# Side-chain changes in a minibinder against YybR

## The starting design

The starting design is a helical, 66-residue minibinder against YybR, a putative bacterial HTH-type transcriptional regulator. All structures and binding effects described here are computed predictions, not experimental findings.

Target sequence: MAKKKKAARPASKRATKPASKPCPTRRSPCPIACTLDVIGDRWTLLVVRDLFLGRTRFKEFTASPESIPTNILSERLQRLLQSGVIKQVPASDGSKRLAYELTDKGDALRPLIKAVTKWGLQWEEGTRIGMTPLEK

Starting binder sequence: GEQAYIDYVDRNADFLERKHTNPKILKKVKKLRKKYIRLVREYPDKREEIIKQFDNEVADIMFLKN

This is the structural model for those sequences.
Amino acid sequence: MAKKKKAARPASKRATKPASKPCPTRRSPCPIACTLDVIGDRWTLLVVRDLFLGRTRFKEFTASPESIPTNILSERLQRLLQSGVIKQVPASDGSKRLAYELTDKGDALRPLIKAVTKWGLQWEEGTRIGMTPLEK
Amino acid sequence: GEQAYIDYVDRNADFLERKHTNPKILKKVKKLRKKYIRLVREYPDKREEIIKQFDNEVADIMFLKN
């Protein structure tokens, strides 16, 4: 007599972290897709690059060689703030102006940006680390 | 010519020295500069390959934590 029905205990009381809610605008739970929803445009990783290189102020980001438009830069900084990748702090120069810093979440992008840089150096012809192309 | 490659190595080493305060990293930058200036001078026919290797080493250093 195989009475074995669904004798499994109810899973509803498992101590998980169900309190975290996915953002309602997420297209999938795929971690690549979720990452691209934060950084997957032509500008955001350049701002992250500049933060790793020690730039912290809005005008420093506008001075980057890719010439990010100021309205786009404002939007991308807000997205990075809202996603917890960066935070605002008082400027290190003692002024009352605010600066941007990477959080622990943002700092965890360090291996990713290094991998992107290495891939570009290997596969995209003519790329260089320097800010100005090597003159012939 | 040769000087353009030397200037490129020097500019990137100068940039790394401005970004980093950690003495171990600064020592790596000093070694990197010396190595690649020597290679650029010694191997004129391989300068593009040398600079490609240099760029890879710069990428390793440029994202190190201070």

Binder helix 1 lies against target Leu53 and the loop spanning Arg128 to Leu134. Helix 3 meets the same loop and the target helix bearing Lys114, Lys118 and Leu121. In the binder's C-terminal loop, Phe63 rests against target Phe52, Ile113 and Lys114, while Lys65 pairs with target Asp107. Each variant is compared with the template, the best design up to that point.

## Helix 1 and the C-terminal loop

Y8M is likely to benefit binding relative to the starting design. Binder Tyr8 touches target Arg128 and Leu134 and hydrogen-bonds to the backbone of Ile129 and Gly130, whereas methionine keeps only Arg128. Binder Tyr5 also loses target Leu134, but Asn12 gains a hydrogen bond to the target's Ile129 backbone, and Phe15 reaches target Met131 and Thr132. The slimmer, flexible side chain may let the loop settle differently against helix 1. This variant becomes the template.

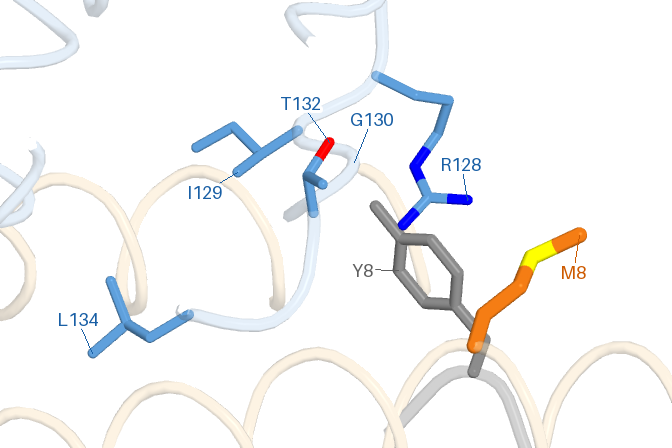
Y8M near target Arg128, Ile129, Gly130 and Leu134, with the old side chain gray, the new one orange and target residues blue. Dashes in these pictures mark polar contacts in a single prediction; some don't hold up in repeat predictions, and the text doesn't count them.

For M8D+L16I+F63V, the predicted outcome is a large loss of affinity. The variant has no reliable placement on the target. In the template, Met8 touches target Arg128, Leu16 touches target Met131, and Phe63 lies among target Arg49, Phe52, Leu53, Ile113 and Lys114. Valine probably underfills that pocket, although the other changes may contribute.

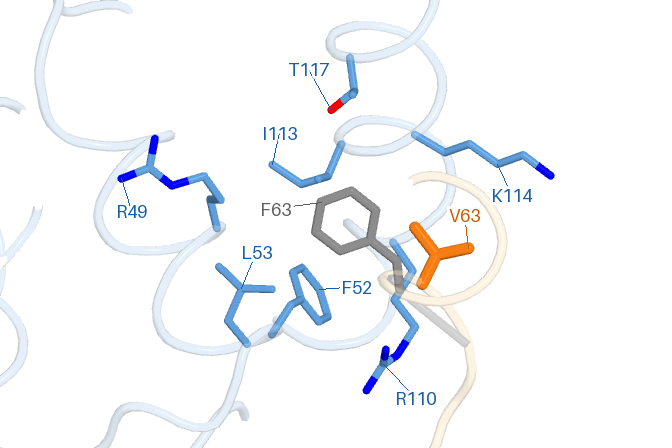
F63V with target Arg49, Phe52, Leu53, Ile113 and Lys114.

The modelled affinity of R18E+F63H+L64W is severely compromised. Again the complex is too uncertain for new contacts to be read. Binder Arg18 and Leu64 only graze target Pro133 and Arg110, respectively, so suspicion falls on placing a smaller, polar histidine in the largely hydrophobic site of Phe63.

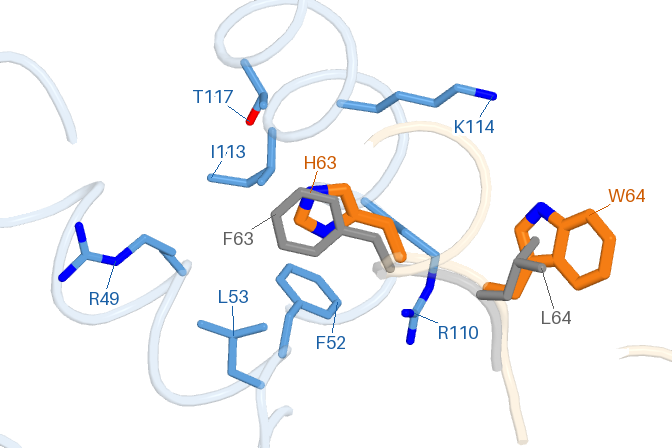
F63H+L64W with target Phe52, Arg110, Ile113 and Lys114.

## The surface around target Leu53

Changing the binder by K19F has essentially no net effect on predicted binding. Both side chains lie against target Leu53, and the only addition is a contact between binder Asn56 and target Lys118. The lysine's aliphatic stem may already supply much of what the ring offers. The template stays as it is.

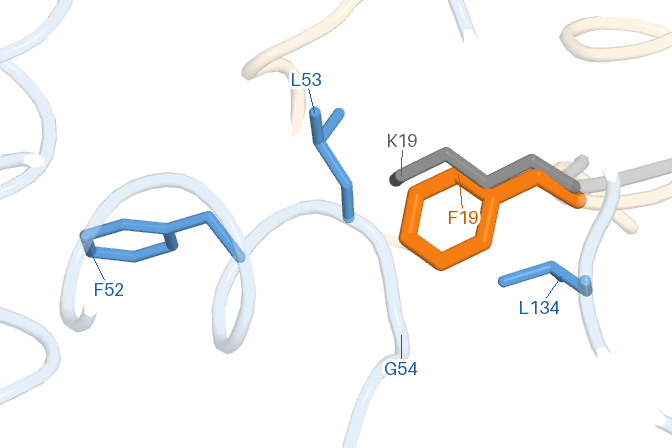
K19F beside target Phe52, Leu53 and Leu134.

With F15D, computed binding is down. Binder Phe15 spans target Leu53, Met131, Thr132 and Leu134, while aspartate retains only Met131. A short, charged side chain seems poorly suited to this mostly nonpolar patch, and a new contact between binder Ala59 and target Lys118 does not compensate.

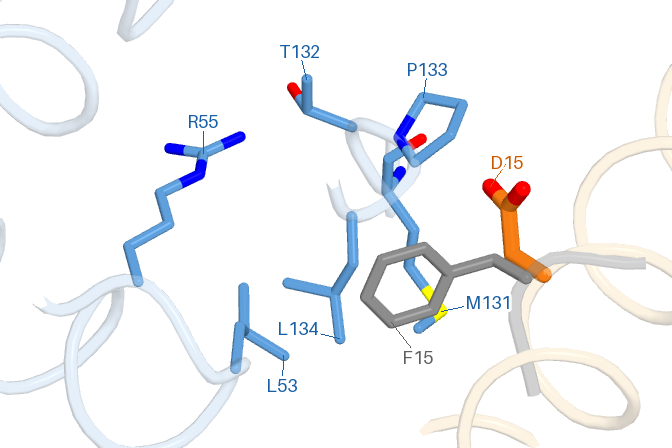
F15D among target Leu53, Met131, Thr132 and Leu134.

## Helix 3 and the edges of the interface

R18K+K19F+N56F is likely to favor binding. Binder Asn56 hydrogen-bonds to target Lys118, whereas Phe56 lies across Lys118, Leu121 and Gln122. Binder Lys52 also gains contact with target Leu121, including a hydrogen bond to its backbone. Lys18 has no persistent partner, and Phe19 keeps target Leu53. Since K19F alone is about neutral, the wider nonpolar contact at position 56 is the most plausible cause, though it is not isolated. All three changes enter the template.

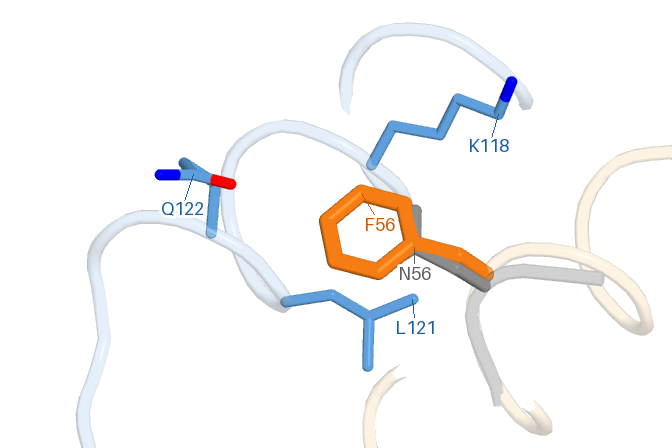
N56F against target Lys118, Leu121 and Gln122.

The prediction for R11L+L16A+K18Y is a steep loss of affinity. No dependable binding arrangement emerges. In the template, Arg11 hydrogen-bonds to the backbone of target Met131, Leu16 touches that same residue, and Lys18 is free of the target. Leucine cannot make arginine's side-chain hydrogen bond and alanine offers less surface, so the hold on Met131 may suffer in both ways.

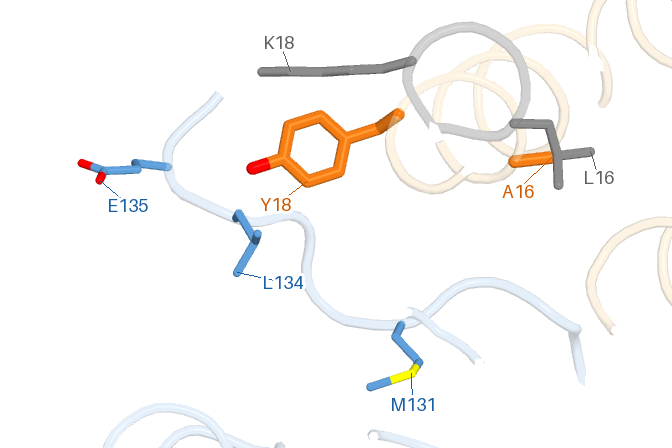
K18Y+L16A near target Met131, Leu134 and Glu135.

Predicted affinity for H20F+L32I is improved. Neither position, in the loop after helix 1 or in helix 2, keeps steady contact with the target before or after. Binder Leu64 gains a backbone hydrogen bond to target Arg110, while Arg11 loses its bond to target Met131. The contacts do not clearly explain the gain, which may arise within the binder's own fold. Both changes join the template.

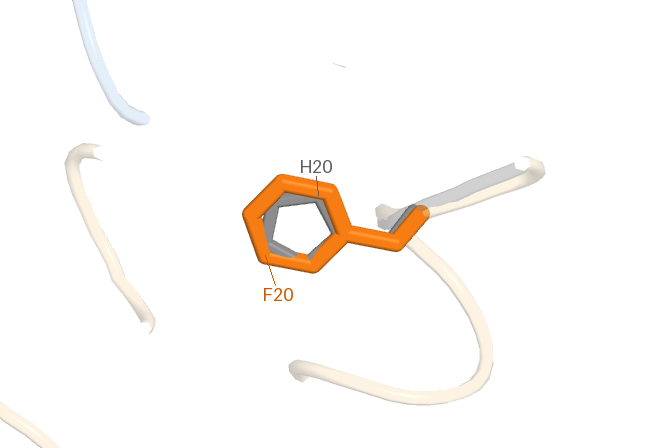
H20F, with no target residue close enough to be drawn.

## Aromatic positions and their neighbors

The change F15S is expected to impair binding. Serine touches target Met131 and hydrogen-bonds to its backbone, but gives up the ring's contacts with Leu53, Thr132 and Leu134. The salt bridge from binder Asp60 to target Lys114 also disappears. As with aspartate, a small polar residue apparently cannot replace broad hydrophobic coverage.

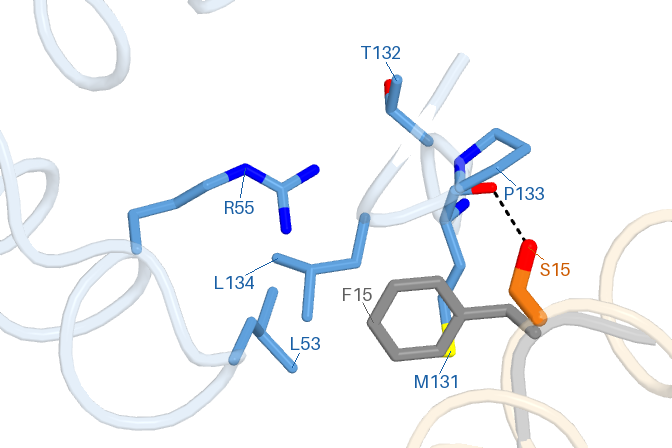
F15S among target Leu53, Met131, Thr132 and Leu134.

For F15M+F19L+F63A, modelled binding is sharply down. Met15 and Leu19 keep only target Leu53, both losing Leu134. Ala63 retains target Lys114 but loses Phe52, Ile113 and the backbone hydrogen bond to Arg110. Binder Asn12 and Leu16 also release target Met131, and Lys52 releases target Thr127. Nonpolar character alone seems insufficient when all three rings are removed together.

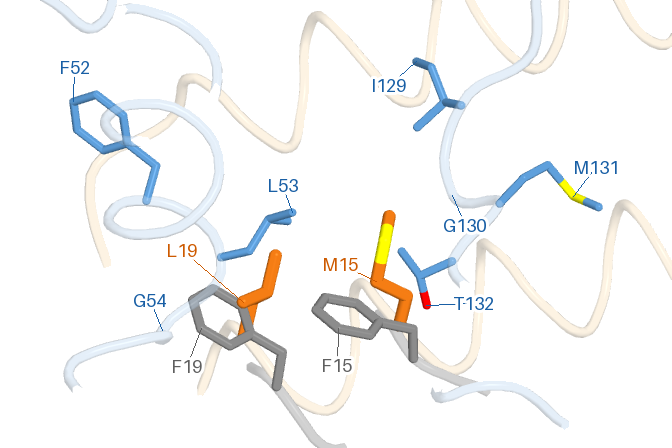
F15M+F19L near target Phe52, Leu53, Ile129 and Met131.

L64M is likely to be about neutral for binding. Either residue hydrogen-bonds to target Arg110 through the binder backbone, which may explain the tolerance. Binder Phe15 gains target Pro133, while Asp60 loses its salt bridge to target Lys114. The template keeps leucine.

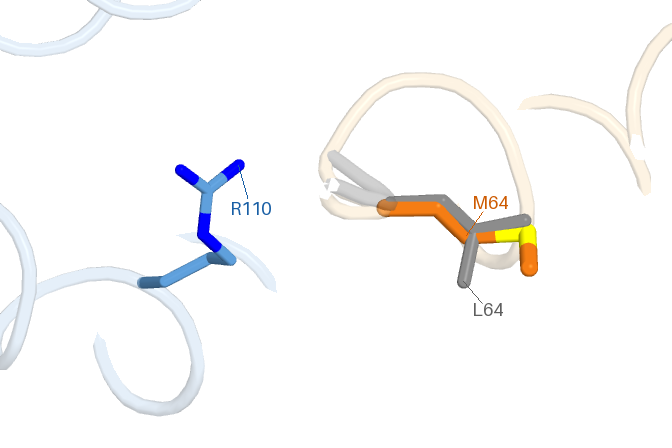
L64M beside target Arg110.

For K52R+F56R+F63Q, the computed outcome is a major loss of affinity. The binder's position becomes uncertain. The changes replace Lys52, which engages target Leu121 and Thr127, along with the rings at 56 and 63. Arg56 would bring positive charge near target Lys118, and Gln63 would put a polar amide against target Phe52 and Ile113. Either could be costly.

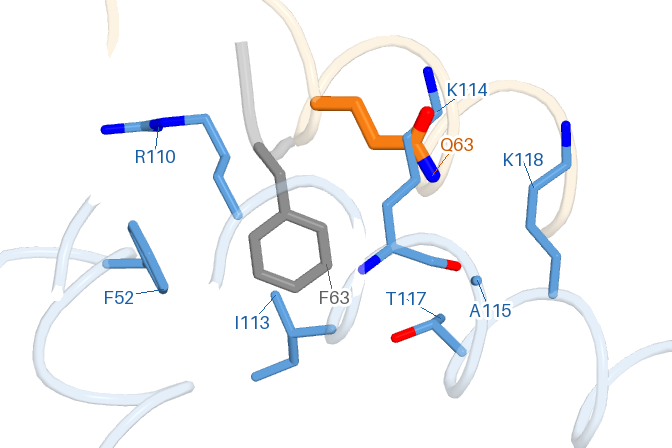
F63Q, with the variant laid onto the template's pose, near target Phe52, Arg110, Ile113 and Lys114.

The predicted affinity of F19M+F63R is heavily compromised. This variant also lacks a trustworthy bound structure. Methionine replaces a ring touching target Leu53 and Leu134, but the likelier difficulty is Arg63, whose charge would enter a hydrophobic site flanked by target Arg110 and Lys114.

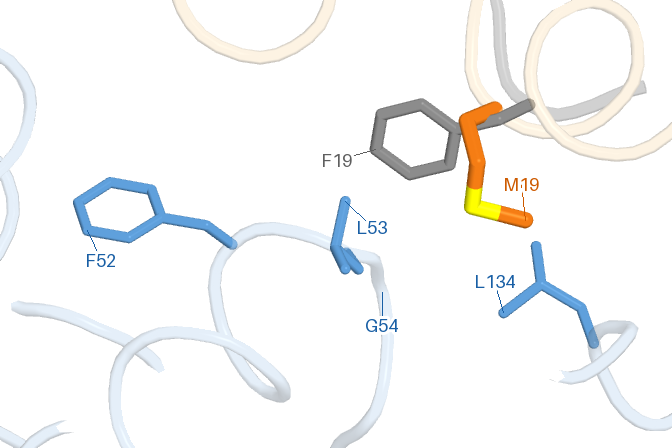
F19M, with the variant laid onto the template's pose, near target Phe52, Leu53 and Leu134.

Changing the binder by D55L+F63W brings a marked impairment of modelled binding. Trp63 keeps the phenylalanine's contacts, adds target Arg49 and Leu53, and hydrogen-bonds to Thr117. Leu55 still touches target Leu121, Arg128 and Ile129, but lacks the aspartate's salt bridge to Arg128 and hydrogen bond to the Ile129 backbone. Binder Lys52 moves its backbone-directed bond from target Leu121 to Gln122, Asn12 loses its bond to target Met131, and Ile51 leaves target Arg128. The lost polar links, displacement by the larger ring, or both may outweigh the added contacts.

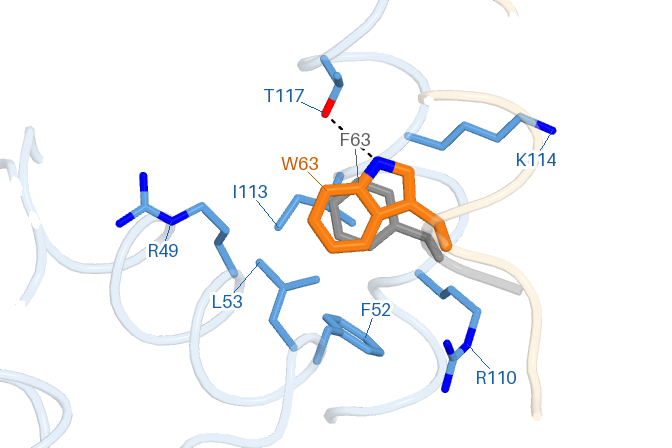
F63W among target Arg49, Phe52, Leu53, Ile113 and Thr117.

## Contacts with the target backbone

With N12F+L64N, predicted binding is far down. Binder Asn12 hydrogen-bonds to the backbone of target Ile129 and Met131, while phenylalanine merely rests against them. Nearby, Phe15 loses target Met131, Thr132 and Leu134, suggesting that the new ring disturbs the fit of the loop. Asn64 keeps the backbone bond to target Arg110 and adds a hydrogen bond to Lys114, so position 12 is the likelier source of the loss.

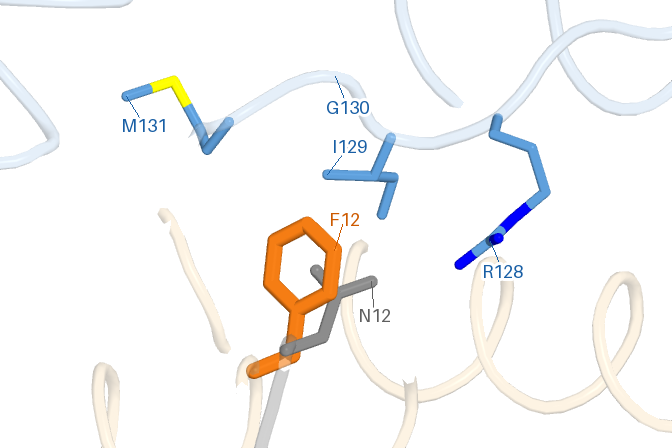
N12F beside target Arg128, Ile129, Gly130 and Met131.

F19K+F20H+K52L is likely to be strongly detrimental to binding. Lys19 keeps target Leu53 but loses Leu134, and position 20 remains without a steady target partner. Leu52 still touches target Leu121 but cannot form lysine's hydrogen bonds to the Leu121 backbone and Thr127. Binder Met8 loses target Arg128 and Leu64 loses target Arg110, while Arg11 regains target Met131. The missing bonds at 52 may matter, but the variant also reverses parts of two earlier gains.

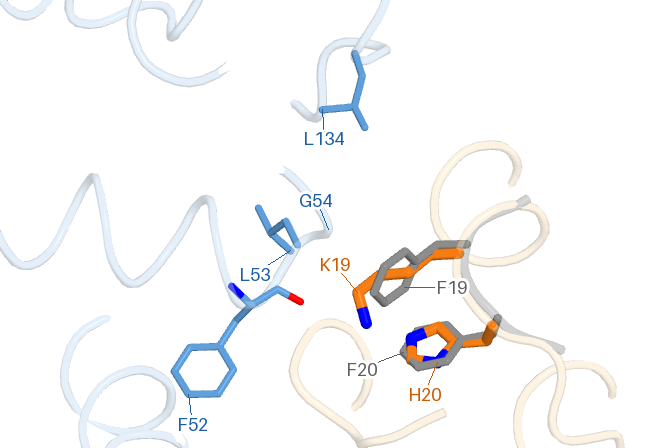
F19K+F20H near target Phe52, Leu53 and Leu134.

## The final design

The best design carries Y8M+R18K+K19F+H20F+L32I+N56F. It is predicted to bind far better than the starting design, with a confidently modelled interface.

Final binder sequence: GEQAYIDMVDRNADFLEKFFTNPKILKKVKKIRKKYIRLVREYPDKREEIIKQFDFEVADIMFLKN

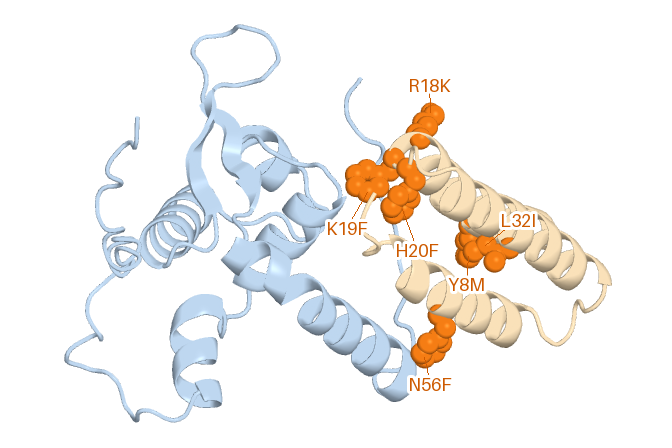
The whole final complex, with the target pale blue, the binder pale orange and side chains that differ from the start as orange spheres.

## What YybR wants from a binder

The predictions favor hydrophobic coverage combined with well-placed polar groups. Binder Phe15 covers target Leu53, Met131 and Leu134, and small polar replacements weaken predicted binding. Phe63 occupies the site at target Phe52 and Ile113. Every variant replacing it fares much worse, although each carries other changes. Phe56 appears to suit the surface around target Leu121, and methionine is preferred to tyrosine at binder position 8. Binder Phe20 and Ile32 help as a pair without steady target contact, while positions 19 and 64 tolerate the single changes tried.

The favored polar residues are binder Asn12, Lys52 and Asp55, which hydrogen-bond to the target backbone, with Asp55 also pairing with target Arg128. Binder Asp60 and Lys65, never varied, complement target Lys114, Lys118 and Asp107. On this evidence, a design should avoid shrinking or charging the side chains at 15 and 63, and avoid trading the backbone-binding groups for hydrophobic bulk.